The binder, an antibody Fv, covers a surface of loops and neighbouring strands on the YgiT-type zinc finger protein from Enterococcus. The loops carry pairs of cysteines, along with a mixture of nonpolar, polar and acidic side chains.

The target sequence is: MKCNVCKTKMKDATTEIEVLVKGRKVKALNVPAYNCPNCDEIRMDELIEKLVQTYAKGSKEATFDFAEVKPRGVGITLGKK

The starting design is: VH: QVQLKQSDAELVKPGASVKISCKASGYDFTEYFIHWVKQKPEQGLDWIGYIDPEEGSTKYNEKFKDKVTLTADKSSSTASMHLNSLTSEDSAVYFCKRKDFPVRYWGQGTTLTVSS VL: DILMTQSHKFMSTSVGDRVSITCKASQDIGSYLAWYQQKPGRSPKVLIYSARLSQTGVPDRFTGSGSGTDFTLTISNVQSEDLTDYFCQQGKSFPFTFGVGTKLELK

Co-folded model of the target and the binder:
Amino acid sequence: MKCNVCKTKMKDATTEIEVLVKGRKVKALNVPAYNCPNCDEIRMDELIEKLVQTYAKGSKEATFDFAEVKPRGVGITLGKK
Amino acid sequence: QVQLKQSDAELVKPGASVKISCKASGYDFTEYFIHWVKQKPEQGLDWIGYIDPEEGSTKYNEKFKDKVTLTADKSSSTASMHLNSLTSEDSAVYFCKRKDFPVRYWGQGTTLTVSS
Amino acid sequence: DILMTQSHKFMSTSVGDRVSITCKASQDIGSYLAWYQQKPGRSPKVLIYSARLSQTGVPDRFTGSGSGTDFTLTISNVQSEDLTDYFCQQGKSFPFTFGVGTKLELK
Repeated sequence: MKCNVCKTKMKDATTEIEVLVKGRKVKALNVPAYNCPNCDEIRMDELIEKLVQTYAKGSKEATFDFAEVKPRGVGITLGKK
Repeated sequence: QVQLKQSDAELVKPGASVKISCKASGYDFTEYFIHWVKQKPEQGLDWIGYIDPEEGSTKYNEKFKDKVTLTADKSSSTASMHLNSLTSEDSAVYFCKRKDFPVRYWGQGTTLTVSS
Repeated sequence: DILMTQSHKFMSTSVGDRVSITCKASQDIGSYLAWYQQKPGRSPKVLIYSARLSQTGVPDRFTGSGSGTDFTLTISNVQSEDLTDYFCQQGKSFPFTFGVGTKLELK
């Protein structure tokens, strides 16, 4: 994947993102992303963005680790572990 | 910890040249580009350009292309900016910086004073 | 070059207040905007990137909004350490360009 700004090849990375769910802030950790080593661009796949929103809506905790939910595919019960 | 440590302040005469260095530590120097920024009091910030420390490729803001040369030395993990033919308009604080997710790193700045 | 305009060079506020600092781009930059804080004699510190995303370690009272050409940094519950300079930067196209800054000072 190439950066939209500088066309440099982007690196695989993880990021943190906050989602607002009915006035409640939920933070997703270890979200898969692409990071430009040159400019400020960070991108996520559209599917990953949708999954973060879905998991945040199902989370009862203020923070969840995307990597633990995503590898299992077990849905909305987050923060177990 | 990631750190960008810049060389000390310089006081130089018009017409001289100067080298400002930026030593990186705490990460693989070749993984991220180094950008340079000029800051004059009351006039804000100007982006100078960048260097890819792995390949040595550069990009310059057109307004600095005849003033500035950017280099990188992998063996010392140091990026350098050479300014030539100095005038009082070159008096400023110069920063190196590195982009990272989610934290961006800036050097502490190097003050250059060009005075007779 | 994309011109970044901060319409207020100075803004007065009190501790505990809510203040909004604006930045306008001369052309559409999408969400390619960062907000910086800079204290005297220090290097700039990024607060917000991609117009709305908080940098790690930045207090929740700092929020960014906007897209396209009109952007806002909002500081809720202003603290004494927030009384310093703020400027925007576009990262859409080279050369990257900066606003001249807004100094937030005590009323």

HC and LC mark the binder's heavy and light chains, each numbered sequentially, and residues without a chain label belong to the target. At the start, HC Y32 and HC F33 lie against target P37, while HC H35 and HC Y50 meet N38. HC K99 hydrogen-bonds to the backbone of the same loop, HC R104 pairs with D40, and HC F101 rests on I42. Light-chain aromatics cover V5, C6 and E41.

Every structure here, and every gain or loss, is computed rather than measured. Each trial makes one or more substitutions in the best design so far, the incumbent.

Is HC F101E predicted to improve on the starting design? No, it is a step backward. The phenylalanine, in the third heavy-chain loop, rests on target I42, whereas the glutamate variant cannot be placed reliably on the target. A charged carboxylate is probably a poor partner for that nonpolar side chain.

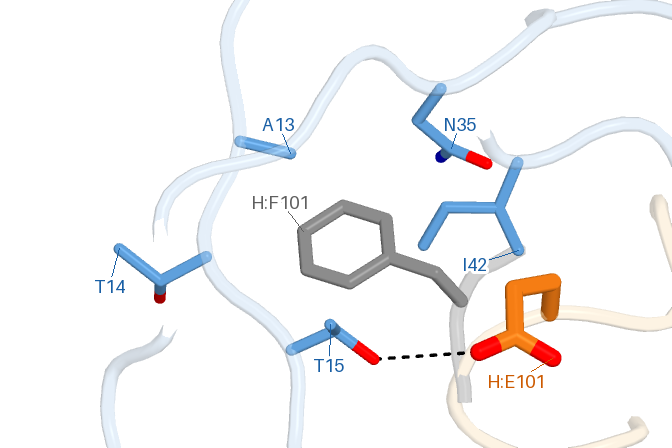
HC F101E is shown near target A13, T15, N35 and I42, with the old side chain gray, the new one orange and the target's residues blue. Only one of the repeated predictions is pictured each time, with dashes for its possible hydrogen bonds; the description keeps to bonds found in a majority of the models.

Does HC F101I make for a weaker predicted binder? Not weaker but stronger, and it becomes the incumbent. Isoleucine keeps the contact with I42, adds one with D40, and hydrogen-bonds to D40 through its own backbone. HC K99 also settles against C36. A compact, branched side chain may let the loop sit closer while remaining nonpolar.

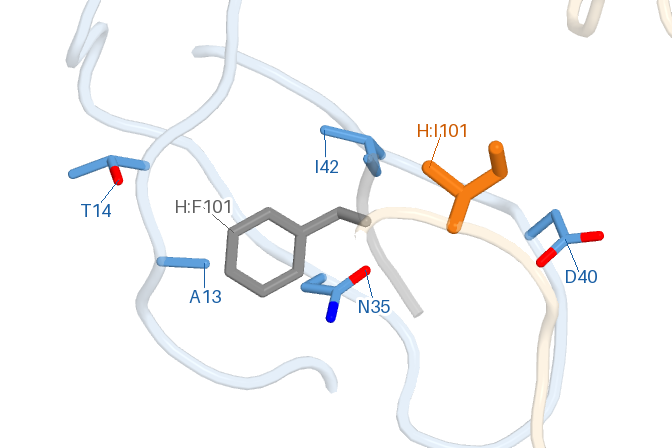
HC F101I is shown with target A13, T14, N35, D40 and I42.

Does HC H35Y/D100K retain less predicted affinity than the incumbent? Yes, far less. HC H35 hydrogen-bonds to the side chain and backbone of N38, and the backbone of HC D100 bonds to D40 despite their like charges. The variant has no dependable modelled position. Lysine would seem to suit the nearby acid, so crowding by tyrosine is a plausible cause, but the trial does not separate the two.

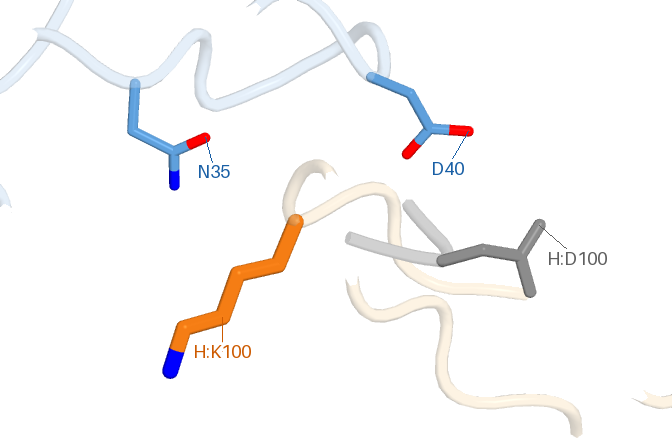
HC D100K is shown near target N35 and D40, with the variant overlaid on the earlier design's pose.

Is HC F33I/P102L an improvement in modelled binding? No, it is a large step backward. HC F33 spans T8, P37 and N38 and shares a backbone hydrogen bond with P37, while HC P102 only grazes N35. No convincing complex emerges for the variant. Losing the broad aromatic face may be the greater cost, though either substitution could contribute.

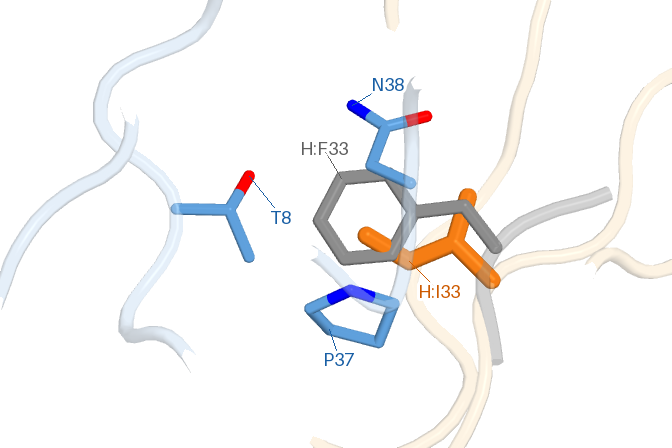
HC F33I is shown with target T8, P37 and N38.

Would HC E31I/Y50Q with LC Y32V/K92R be expected to weaken binding? Yes, greatly. In the incumbent, the HC E31 backbone bonds to K11, HC Y50 leans on N38, LC Y32 covers V5 and bonds to E41, and LC K92 brushes V5. The variant's placement is uncertain. Removing both tyrosines probably takes support from both chains, but no single substitution can be blamed.

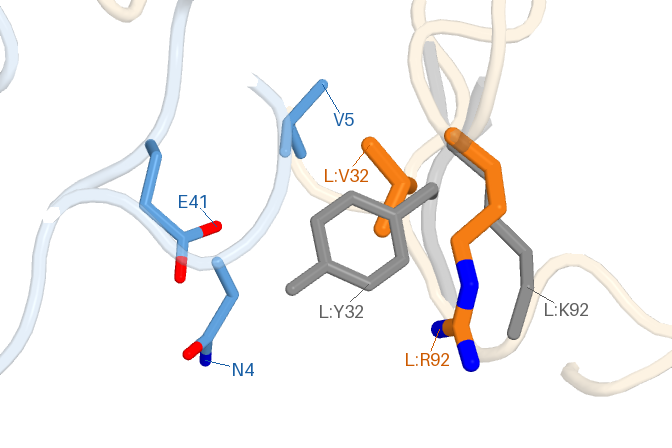
LC Y32V/K92R is shown near target N4, V5 and E41, with the variant overlaid on the earlier design's pose.

Does HC Y50M keep less computed affinity than the incumbent? Yes, much less. The tyrosine, in the second heavy-chain loop, lies against N38, and this substitution alone leaves the binder without a reliable fit. A flat, rigid ring may support the asparagine in a way that flexible methionine cannot.

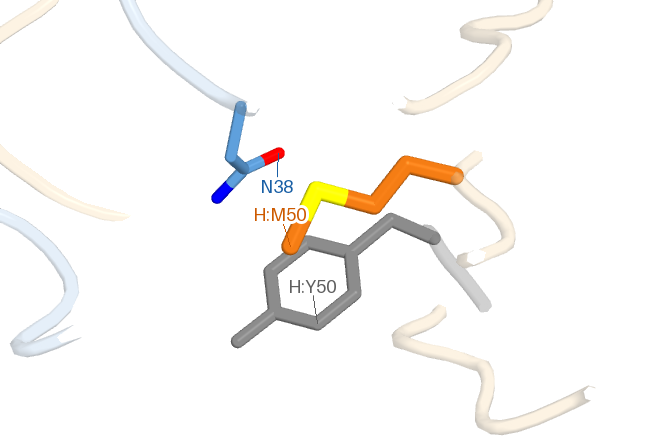
HC Y50M is shown beside target N38.

Is HC P102T predicted to bind better than the incumbent? No, it loses ground. Proline skims N35, and threonine instead skims T15 and E16. HC I101 gains contact with T15 and N35 and HC R104 gains a salt bridge to D40, but HC K99 no longer rests on C36, and HC D100 loses both its backbone bond and its like-charge approach to D40. These mixed changes do not clearly explain the loss.

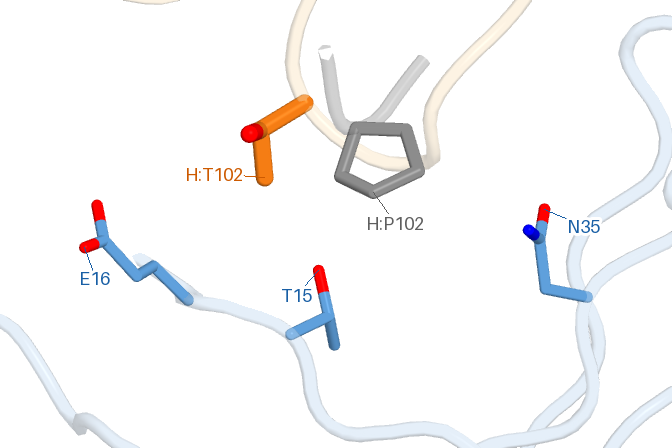
HC P102T is shown with target T15, E16 and N35.

Does HC D100Y/I101Y make this a weaker binder in the model? Yes, a weaker one. HC Y100 lies against D40 and HC Y101 against I42, but the backbone hydrogen bonds that the old residues make to D40 are gone. Adjacent bulky rings may hold the loop away, outweighing any relief of charge repulsion.

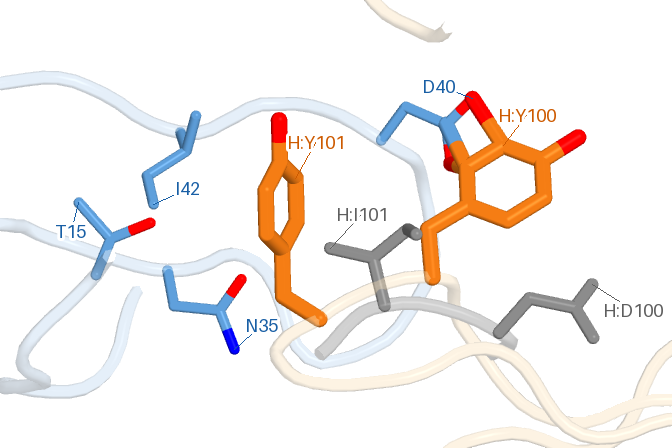
HC D100Y/I101Y is shown with target T15, N35, D40 and I42.

Does HC D52N/P102R with LC S31N/Q55S retain less predicted affinity? No, it holds more, and all four substitutions enter the incumbent. Where proline only grazes N35, HC R102 lies along E16 and forms a salt bridge with it. The other three positions make no lasting target contact before or after.

Elsewhere, HC E31 gains a salt bridge to K11, HC Y32 meets K11, and HC H35 presses against N38. HC K99 eases off C36, and HC D100 gives up its bond and like-charge approach to D40. The new pairing with acidic E16 is a likely source of the gain, although arginine is not tested alone.

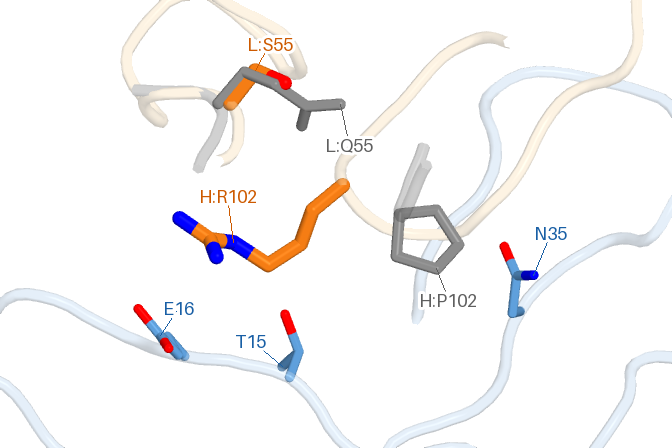
HC P102R and LC Q55S are shown with target T15, E16 and N35.

Is HC K99R/D100N/R104Y with LC Y32R a predicted improvement? No, it falls far behind. HC K99 hydrogen-bonds to N35 and the backbone of C36, C39 and E41, and arginine trades this network for a salt bridge and a backbone bond with D40. HC N100 loses the aspartate's bond to N35, HC Y104 replaces a salt bridge to D40 with a hydrogen bond, and LC R32 turns a hydrogen bond to E41 into a salt bridge. HC E31 also lets go of K11, and LC F94 of V5. New charge pairs apparently cannot make up for the network they displace.

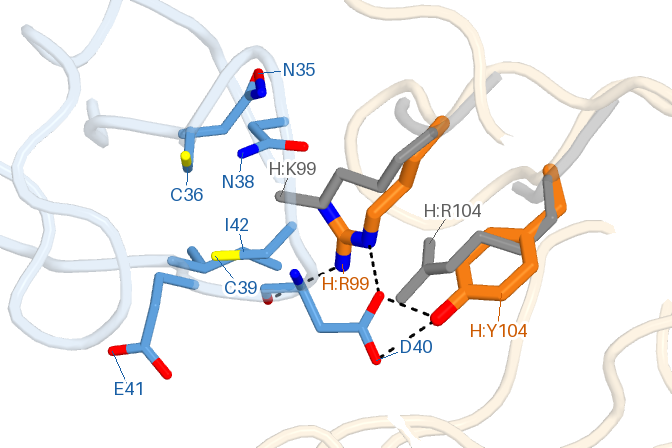
HC K99R/R104Y is shown with target N35, C36, C39, D40 and E41.

Is HC V103T with LC L53G expected to weaken binding? No, it strengthens predicted binding, and both substitutions join the incumbent. They sit in the third heavy-chain and second light-chain loops, and neither position steadily touches the target before or after. The contacts do not explain the gain, though an effect on loop shape is possible.

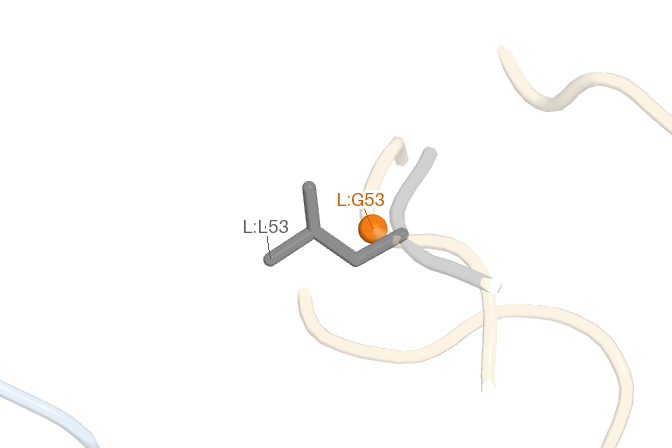
LC L53G is shown, with no target residue close enough to be drawn.

Does HC I101L/R102A hold less modelled affinity than the incumbent? Yes, it holds less. Leucine keeps isoleucine's current contacts with T15, N35 and I42, reaches A13, and bonds to N35 through its backbone. HC D100 also bonds to N35. Alanine, however, merely brushes I42, giving up arginine's contact with T15 and salt bridge to E16. That loss may outweigh the additions, but leucine could carry its own cost.

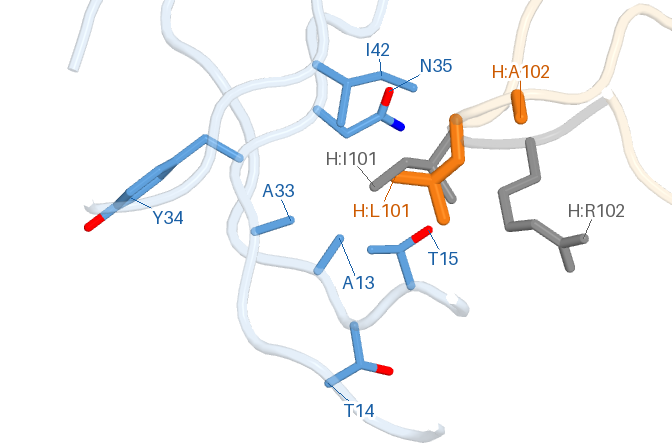
HC I101L/R102A is shown with target A13, T15, N35 and I42.

Does LC Y49R improve on the incumbent's computed binding? No, it is a setback. This framework tyrosine rests on I42, which arginine hardly reaches, and the salt bridge between HC E31 and target K11 also disappears. An aromatic ring probably covers nonpolar I42 better than a flexible, charged side chain does.

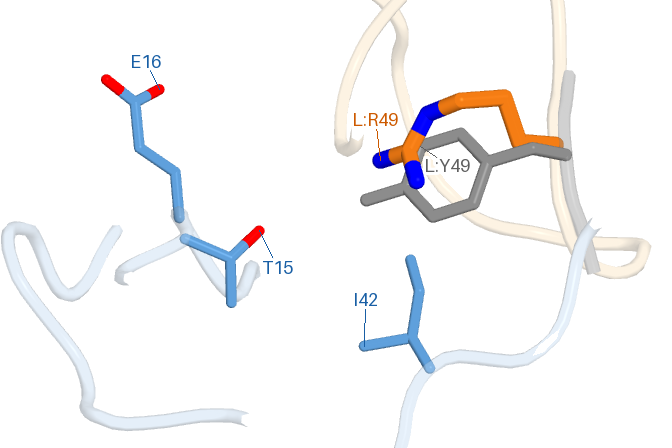
LC Y49R is shown with target T15, E16 and I42.

Does HC K99Q/D100L/R104Y with LC Y32W give a weaker predicted binder? Yes, far weaker. The binder shifts on the target. HC Q99 bonds to N35, D40 and the C36 backbone but lacks lysine's bonds to the C39 and E41 backbone. HC Y104 loses the D40 salt bridge, and LC W32 still covers V5 and E41 but without tyrosine's hydrogen bond. HC L100 exchanges a glancing contact with N35 for a backbone bond to N38 and contact with C39. HC R102 now touches D40, while HC I101 leaves T15 and N35. Removing positive charges beside an acidic loop plausibly contributes to the loss.

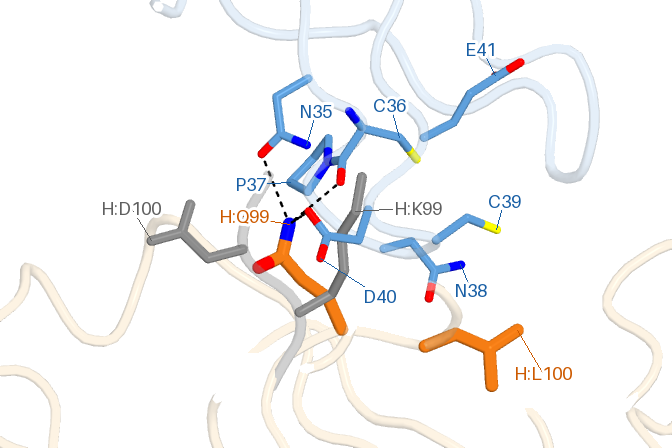
HC K99Q/D100L is shown with the target stretch from N35 to E41.

Does HC K99S with LC Y32R/G91V/F94G retain less expected affinity? Yes, far less. The substitutions affect the HC K99 network, LC Y32 on V5 and E41, LC G91 close to V5 and D40, and LC F94 over V5 and C6. The model finds no trustworthy arrangement for the variant. Serine is probably too short, valine may crowd the interface, and glycine offers no ring, but their effects cannot be separated.

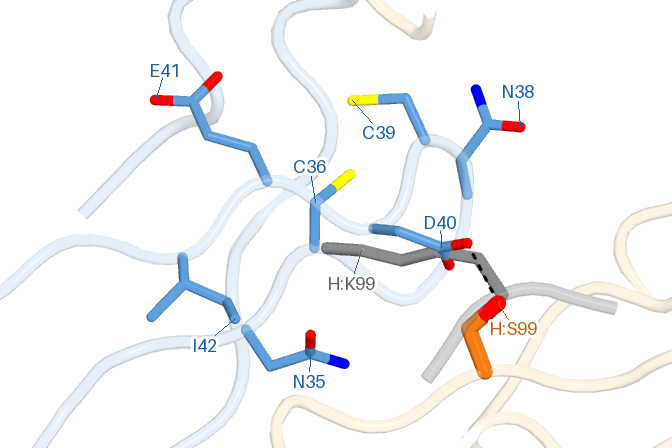
HC K99S is shown with target N35, C36, C39, D40 and E41.

Is HC I101M an advance in predicted binding? No, it is a step back. Methionine touches T15, N35 and I42 as isoleucine does and adds A13, while HC R102 loses contact with T15. Reaching more of the surface need not mean a better fit, and isoleucine's stiffer, branched shape may hold this loop more suitably.

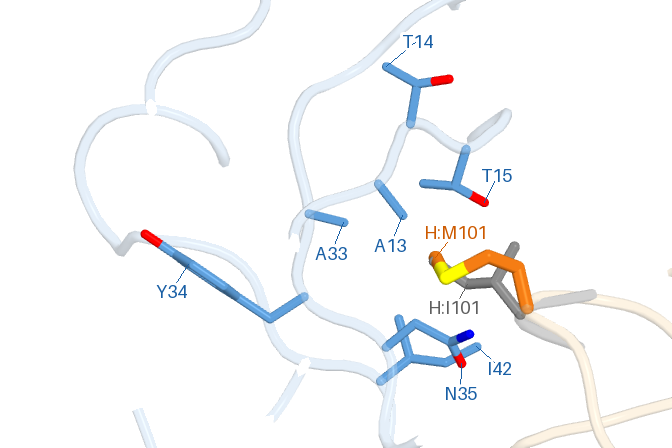
HC I101M is shown with target A13, T15, N35 and I42.

Would HC H35S/R104H make the modelled binding weaker? Yes, it would. Serine scarcely reaches N38 and loses histidine's hydrogen bonds there, while HC H104 offers D40 a hydrogen bond in place of a salt bridge. HC K99 gains contact with P37 and N38 but loses its bond to the E41 backbone. Either shorter side chain could loosen the hold on this loop.

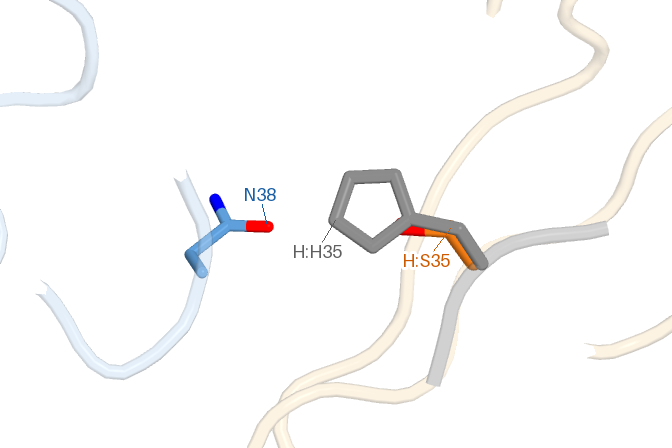
HC H35S is shown beside target N38.

The best design overall carries HC D52N/F101I/P102R/V103T and LC S31N/L53G/Q55S. It is predicted to bind far better than the start, and its interface is modelled with confidence.

Its sequence is: VH: QVQLKQSDAELVKPGASVKISCKASGYDFTEYFIHWVKQKPEQGLDWIGYINPEEGSTKYNEKFKDKVTLTADKSSSTASMHLNSLTSEDSAVYFCKRKDIRTRYWGQGTTLTVSS VL: DILMTQSHKFMSTSVGDRVSITCKASQDIGNYLAWYQQKPGRSPKVLIYSARGSSTGVPDRFTGSGSGTDFTLTISNVQSEDLTDYFCQQGKSFPFTFGVGTKLELK

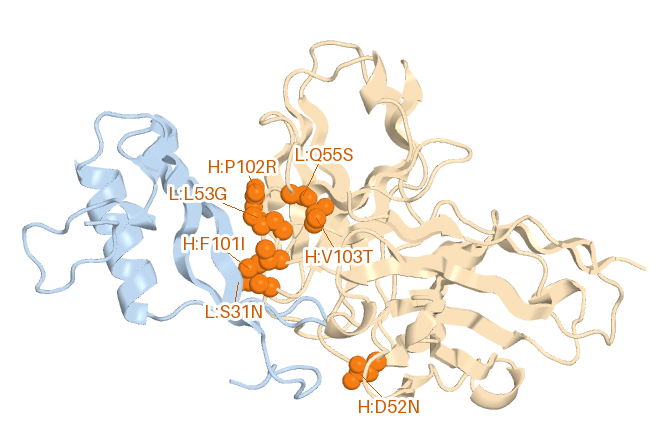
The whole final complex is shown with the target pale blue, the binder pale orange, and side chains that differ from the start as orange spheres.

The predictions favor a binder that holds the target's N35 to I42 stretch with well-placed polar groups: lysine at HC 99 for the loop backbone, histidine at HC 35 for N38, and arginine at HC 104 for D40. The evidence for these comes from combined substitutions. Around them they favor aromatic rings, most directly HC Y50 on N38 and LC Y49 on I42, with HC Y32 and HC F33 covering P37 and LC Y32, LC F94 and LC F96 covering V5. Toward the strands, they prefer isoleucine at HC 101 and, with less certainty, arginine at HC 102 facing E16 and glutamate at HC 31 facing K11.

They argue against replacing those rings with small or flexible side chains, putting an acid or a longer side chain at HC 101, and trading the hydrogen bonds of HC K99 for new salt bridges simply because the target loop is acidic.